# Side-chain preferences of a nanobody against ribosomal protein bL21c

The nanobody covers a surface made mostly of β-strands on bL21c, a protein of the large ribosomal subunit from Cyanidium caldarium. Aromatic and aliphatic side chains lie there alongside polar and positively charged ones. Nothing here has been tested experimentally, and all structures and changes in binding are computed predictions.

Target sequence: MTNYAIVKASGRQLWFEPGKYYNINYVHANPGDKIIFYKVLLLKNTNSLLIGKPFVEKVEVHATILQHLKDKKITVFKMQAKKGTKKKKGYKTVLTKIKINCIHNHKK

Starting binder sequence: EVQLVESGGGLVQPGRSLTLSCAASGFSSSIKLAGWYRQAPGKQRELVAAIDDDLTNAADSVKGRFTISRDNAKNSIYLQMNSLRPEDTALYYCAAPDESSPLEMYWGQGTQVTVSS

The predicted pose of the binder on its target:
Amino acid sequence: MTNYAIVKASGRQLWFEPGKYYNINYVHANPGDKIIFYKVLLLKNTNSLLIGKPFVEKVEVHATILQHLKDKKITVFKMQAKKGTKKKKGYKTVLTKIKINCIHNHKK
Amino acid sequence: EVQLVESGGGLVQPGRSLTLSCAASGFSSSIKLAGWYRQAPGKQRELVAAIDDDLTNAADSVKGRFTISRDNAKNSIYLQMNSLRPEDTALYYCAAPDESSPLEMYWGQGTQVTVSS
Repeated sequence: MTNYAIVKASGRQLWFEPGKYYNINYVHANPGDKIIFYKVLLLKNTNSLLIGKPFVEKVEVHATILQHLKDKKITVFKMQAKKGTKKKKGYKTVLTKIKINCIHNHKK
Repeated sequence: EVQLVESGGGLVQPGRSLTLSCAASGFSSSIKLAGWYRQAPGKQRELVAAIDDDLTNAADSVKGRFTISRDNAKNSIYLQMNSLRPEDTALYYCAAPDESSPLEMYWGQGTQVTVSS
């Protein structure tokens, strides 16, 4: 299939493919800003899987901030989660849409 | 409801072997991408082996000793652990991505492996 990377960000493990768009937890950055994910746990190339020690060295995931999305339903969802029956806690009050530009590999 | 359930952990002597199993349920198709992680007391969770379709690899610390495999008919992921060492003692988890949102990973509750004399 295609190349991808699993990165550790904000306590989560996120699966990113180049050229794809994702809505992730809020990132304090402006639309148009470029960001880099350094903590790459796993890299899939065409013919290999690379596992980090704990991070794959010399590999970065580059992304561009596109927009921030506000989710009004989060308030209602949080009220229901108050009963402890839901595992999610309302960390989705604001989402950030990003584009994964590339997985940059500085071979050594 | 998607679930991953690990089993096969236990107390074993150094140099022995152990096979961990991860049974998946609630997925709409066979799992292609999966990984085994471990977390020793006081340490961060680390990826020790991964499988994507026919591609496999293991972390350097366990390479040559641990082998990940998949049984599509049983929708199960296995970790064969040979030549176990005390430093392999940890809580072992399997993980796989959410089919509807590959950004997220599902985790099992873990199975304890203890390697001790």

Residues are numbered sequentially along each chain, without an antibody numbering scheme. Each round edits the reference, meaning the best binder so far, and is compared with it.

## CDR2 and the strand bearing target Leu49

In round 1, A50K + N57F is predicted to bind far more weakly than the starting design. Both positions lie in CDR2. Binder Ala50 grazes target Leu42, Leu49 and Ile51, while binder Asn57 hydrogen-bonds to the backbone of target Leu49. The variant cannot be placed reliably. Lysine plausibly crowds a charge against a nonpolar patch, and phenylalanine cannot make asparagine's side-chain hydrogen bond.

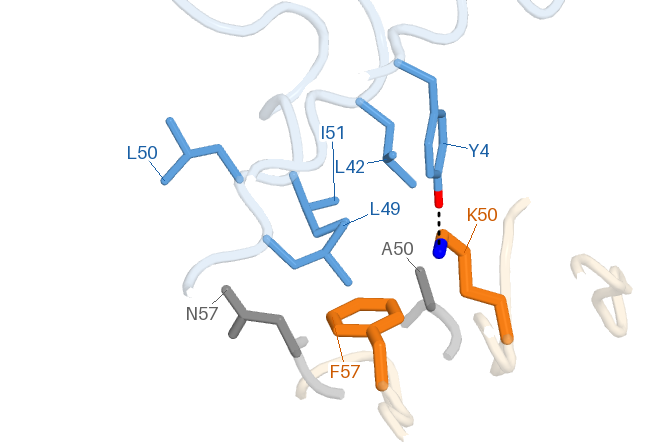
A50K + N57F is shown with old side chains in gray, new ones in orange, and target Tyr4, Leu42, Leu49, Leu50 and Ile51 in blue. Dashes in these pictures mark polar contacts in a single prediction; the text follows the consensus of the predictions, so the two can differ.

Round 2, A50L + A59I + E104Q, is computed to be strongly unfavorable. It enlarges two CDR2 alanines that brush target Ile51 and neutralizes CDR3 Glu104, the salt-bridge partner of target Arg12. No dependable binding geometry emerges. Together with round 1, this suggests little room at binder position 50, although neither round isolates it.

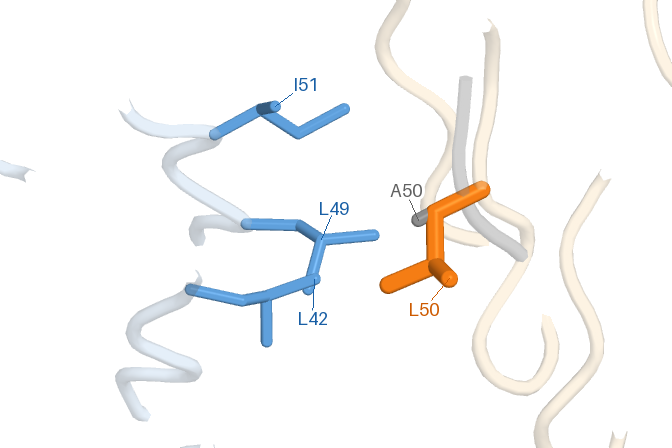
A50L is shown beside target Leu42, Leu49 and Ile51.

## The loops around target Tyr4 and Trp15

Round 3 introduces P97L in CDR3, with essentially no change in predicted binding. Leucine rests against target Trp15 as proline does. Binder Leu33 gains contact with target Ile6, while binder Asp52 and Leu103 lose some packing, so the changes may offset one another. Proline stays.

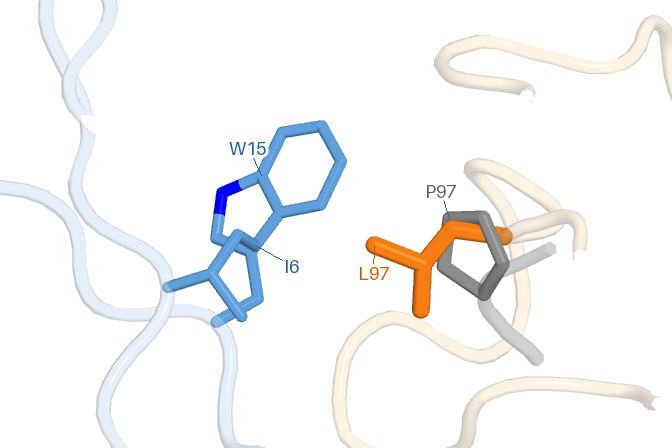
P97L is shown with target Ile6 and Trp15.

In round 4, L33E + I51W + L55V is predicted to impair binding severely. In the reference, CDR1 Leu33 lies against target Tyr4 and Trp15, CDR2 Ile51 skims target Leu49, and CDR2 Leu55 meets target Lys44, Asn47 and Ser48. The variant has no trustworthy placement. Burying a carboxylate against aromatic rings could be costly, as could the reshaping of CDR2.

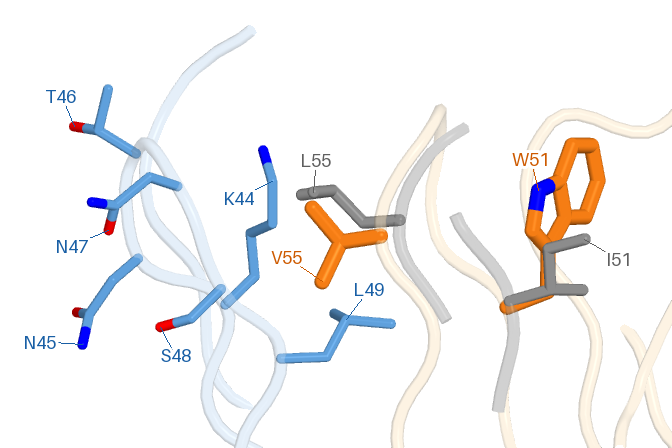
I51W + L55V is laid onto the reference pose, beside target residues Lys44 through Leu49.

D52L, in round 5, is predicted to destabilize the complex. CDR2 Asp52 hydrogen-bonds to target Tyr4 and also touches target Leu49. With leucine, the binder's position becomes uncertain. Because this edit stands alone, it suggests that a nonpolar side chain of similar shape cannot make up for the hydrogen bond.

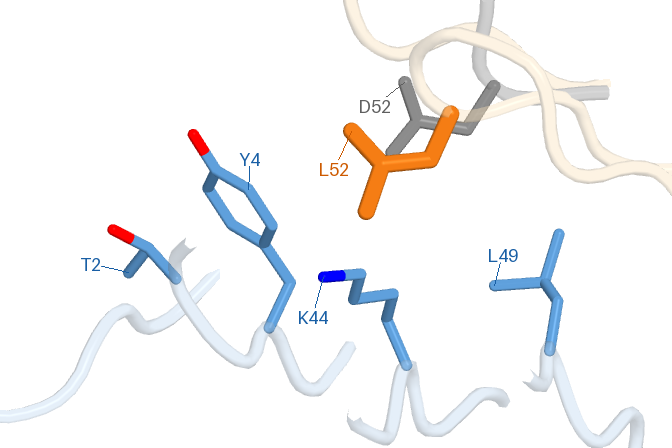
D52L is shown among target Thr2, Tyr4, Lys44 and Leu49.

Round 6, D54E, is computed to be neutral. Neither acid at this CDR2 position makes a lasting target contact, which may explain why an extra methylene matters little. Elsewhere, binder Leu103 loses contact with target Phe16. The edit is not adopted in this round.

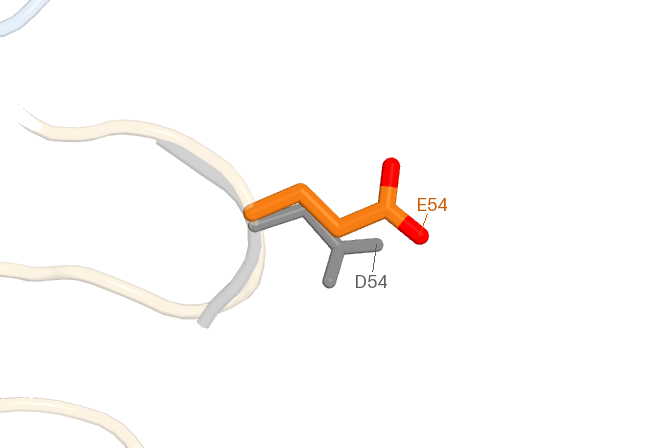
D54E is shown with no target residue close enough to be drawn.

With L33D + L55Y + E104Y, the round 7 variant is predicted to bind far worse. It puts an acid where binder Leu33 meets target Tyr4 and Trp15, adds bulk near target Lys44, and gives up the salt bridge to target Arg12. No reliable complex is obtained. As in round 4, charge at binder position 33 is one suspect among several.

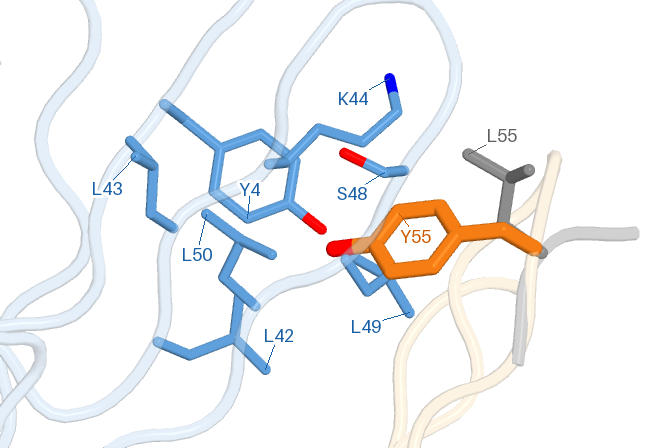
L55Y is laid onto the reference pose near target Tyr4, Leu42, Lys44, Ser48 and Leu49.

In round 8, P102M leaves predicted binding about the same. Methionine keeps this CDR3 position's contact with target Trp15 and also reaches target Tyr22. The added contact may only repay the loss of proline's rigidity. The starting design remains the reference.

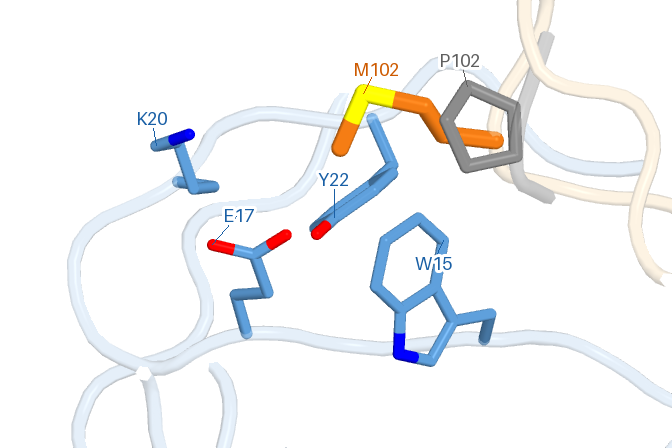
P102M is shown with target Trp15, Glu17, Lys20 and Tyr22.

With L33F, the round 9 variant is predicted to bind more tightly. Where leucine touches target Tyr4 and Trp15, phenylalanine meets target Ile6, Trp15 and Leu42. A backbone-to-backbone hydrogen bond also appears between binder Leu103 and target Trp15. The broad, uncharged ring probably fills this hydrophobic patch more completely. L33F is carried forward.

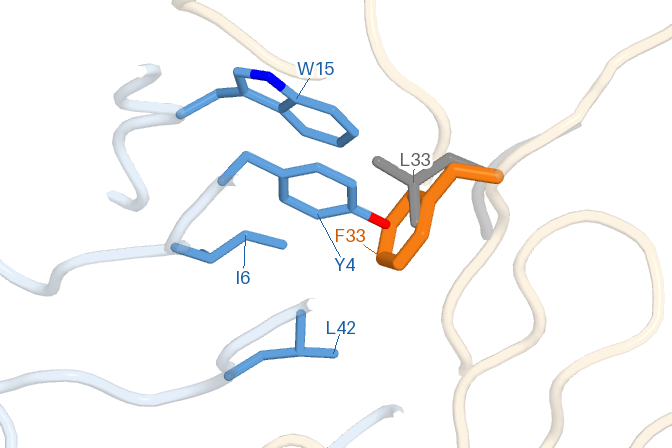
L33F is shown among target Tyr4, Ile6, Trp15 and Leu42.

## CDR3, CDR2 and the strand bearing target Gln13

Round 10, P97W + L103R, is predicted to bind about as well as the reference and is set aside. Tryptophan keeps proline's contact with target Trp15, and binder Lys32 gains contacts with target Tyr4 and Trp15. Arginine holds none of binder Leu103's interactions, either the packing against target Leu14, Phe16 and Tyr22 or the backbone bond. The gains may balance the losses, or the leucine side chain may contribute little.

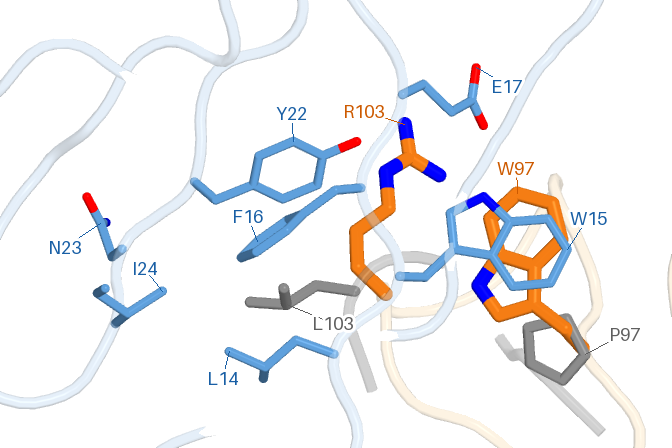
P97W + L103R is shown with target Leu14, Trp15, Phe16, Tyr22 and Ile24.

In round 11, D52I + P97Y is computed to be unfavorable. Isoleucine touches target Tyr4, Trp15, Lys44 and Leu49, tyrosine stays against target Trp15, and binder Lys32 gains a hydrogen bond to target Tyr4. However, the hydrogen bonds made by binder Asp52 and the binder Leu103 backbone both disappear. In line with round 5, wider nonpolar contact seems a poor exchange for the aspartate.

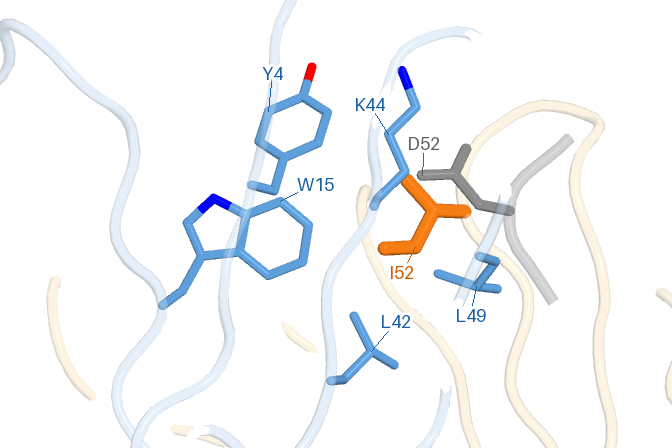
D52I is shown among target Tyr4, Trp15, Leu42, Lys44 and Leu49.

M105L, in round 12, has no appreciable effect on predicted binding. CDR3 Met105 only brushes target Ile6 and Gln13, and leucine adds an equally faint contact with target Trp15. Neither side chain appears to be much engaged, and the reference is unchanged.

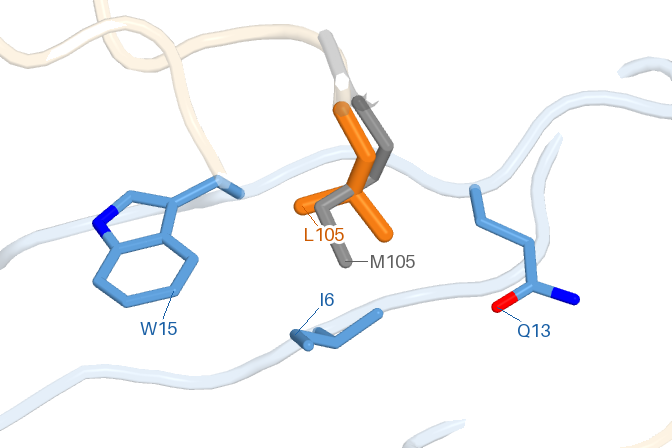
M105L is shown beside target Ile6, Gln13 and Trp15.

Round 13, D54E + L103G + E104H, is predicted to improve binding. Binder Gly103 gives up leucine's side-chain contacts but keeps the backbone bond to target Trp15. Binder His104 exchanges the salt bridge with target Arg12 for contact with target Leu14 and a hydrogen bond to the backbone of target Asn23. Binder Met105 settles against target Gln13, while binder Glu54 still has no steady partner.

Glycine may let CDR3 lie more comfortably along the target strand. D54E alone is neutral in round 6, which points toward the two CDR3 edits without separating them. All three enter the reference.

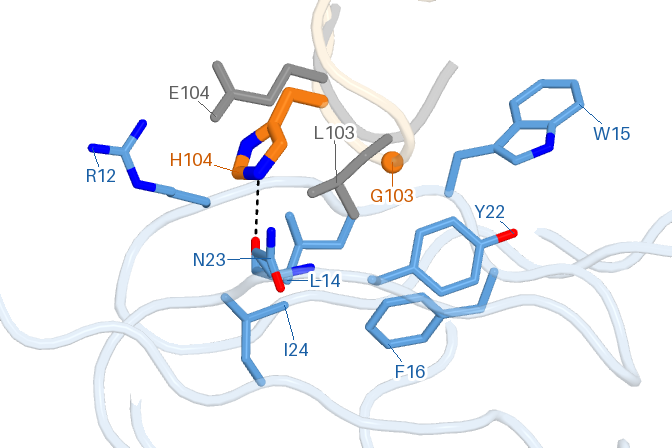
L103G + E104H is shown with target Arg12, Leu14, Trp15, Phe16, Tyr22 and Asn23.

In round 14, T56S + M105L is predicted to stabilize the complex. The edited residues' own contacts do not explain this: CDR2 position 56 still grazes target Leu49, and binder position 105 still rests on target Gln13. Elsewhere, binder Asp52 and Glu54 both gain salt bridges to target Lys44, and binder Leu55 reaches target Leu49, while binder Asp52 and Asn57 lose some packing.

Removing threonine's methyl group may allow CDR2 to shift. M105L is neutral in round 12, but its neighbors have since changed, so neither edit can take sole credit. Both are kept.

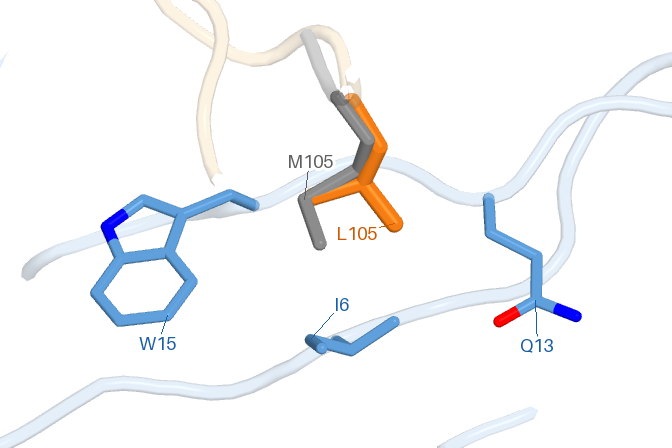
M105L is shown with target Ile6, Gln13 and Trp15.

## Either side of target Trp15

The round 15 variant, F33K + D52L + P97V, is predicted to bind more weakly. Lysine retains the contacts that binder Phe33 now makes with target Tyr4 and Trp15, but loses target Ile6 and Leu42. Leucine replaces binder Asp52's hydrogen bond and salt bridge with nonpolar contacts, and valine stays against target Trp15. Binder Tyr37 and Leu105 also engage that tryptophan, but binder Gly103 loses its backbone bond to it. The result fits a preference for a hydrophobic residue at binder position 33 and a polar one at 52.

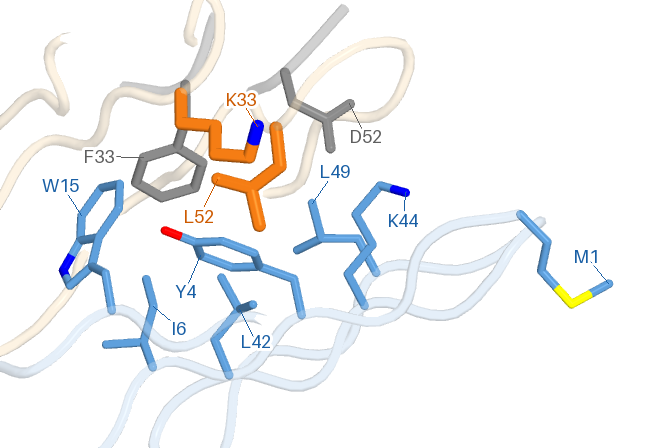
F33K + D52L is shown among target Met1, Tyr4, Ile6, Trp15, Leu42, Lys44 and Leu49.

In round 16, P97G + H104E + L105F is predicted to impair binding. Glycine loses proline's contact with target Trp15. Glutamate restores the salt bridge to target Arg12 at the expense of contact with target Leu14, and phenylalanine spreads over target Ile6, Gln13 and Trp15. Binder Lys32 gains a salt bridge to target Glu17, while binder Pro102 leaves target Tyr22. A looser or displaced CDR3 may outweigh the new interactions, and the edits are discarded.

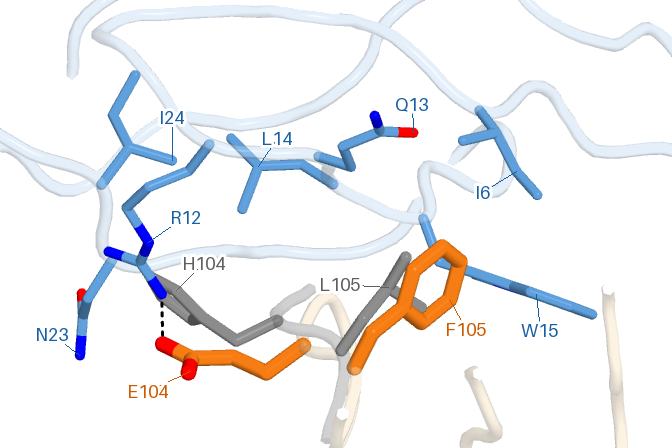
H104E + L105F is shown with target Ile6, Arg12, Gln13, Leu14, Trp15 and Asn23.

G103F, in round 17, is computed to be unfavorable. Phenylalanine keeps the backbone bond to target Trp15 and adds contacts with target Leu14, Phe16, Tyr22 and Ile24, but binder Pro102 again loses target Tyr22. The ring covers the same patch as the original leucine. Filling that patch may cost the loop a conformation that glycine permits, and glycine is retained.

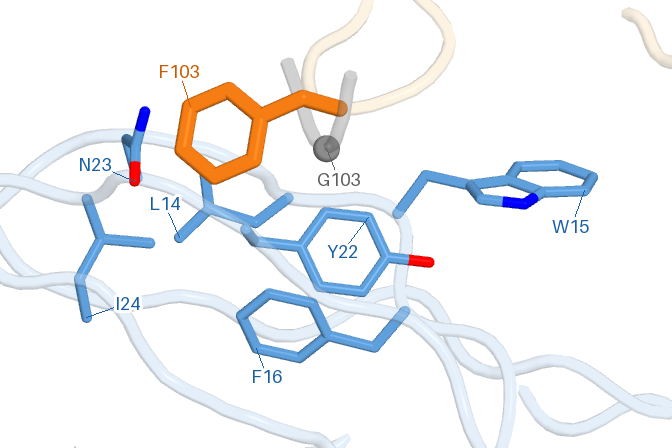
G103F is shown among target Leu14, Trp15, Phe16, Tyr22, Asn23 and Ile24.

## The whole interface

The best design is the reference from round 14, carrying L33F + D54E + T56S + L103G + E104H + M105L. It is predicted to bind far more tightly than the starting design, and its interface is modelled with confidence.

Final binder sequence: EVQLVESGGGLVQPGRSLTLSCAASGFSSSIKFAGWYRQAPGKQRELVAAIDDELSNAADSVKGRFTISRDNAKNSIYLQMNSLRPEDTALYYCAAPDESSPGHLYWGQGTQVTVSS

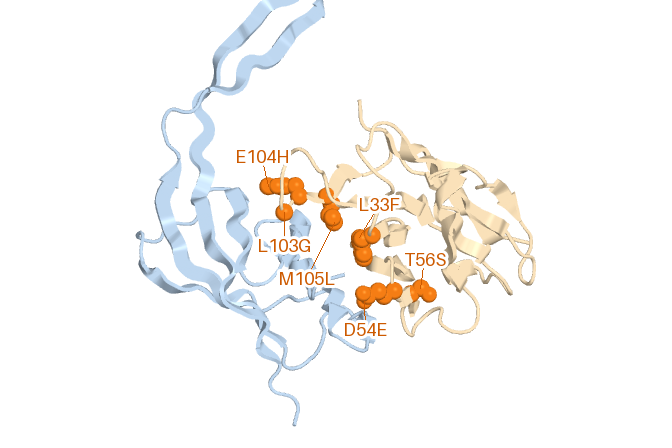
The final complex is shown with the target in pale blue, the binder in pale orange, and side chains that differ from the start as orange spheres.

The predictions favor an aromatic ring at binder position 33, set against target Tyr4, Ile6, Trp15 and Leu42. Beside it, they favor binder Asp52, which hydrogen-bonds to target Tyr4 and joins binder Glu54 in pairing with target Lys44. In CDR3 they favor Gly103, bonded through its backbone to target Trp15, together with His104 against target Leu14. Binder position 97 accepts proline or leucine against target Trp15, while binder Ser56 and Leu105 are supported as a pair.

Binder Leu55 and Asn57 hold the strand around target Leu49. The framework also contributes contacts that no edit tests: Tyr37 and Trp107 meet target Gln13, Gln44 meets target Lys8, Leu47 meets target Leu42 and Ile51, and Asp60 pairs with target Lys53.

The predictions argue against aliphatic replacements for binder Asp52 and against phenylalanine at position 103. Less certainly, because the evidence comes from combined edits, they disfavor charge at binder position 33 and bulk at 50. Overall, they favor a well-filled hydrophobic center with the polar bonds around it preserved, and added side-chain contact elsewhere often brings no predicted gain.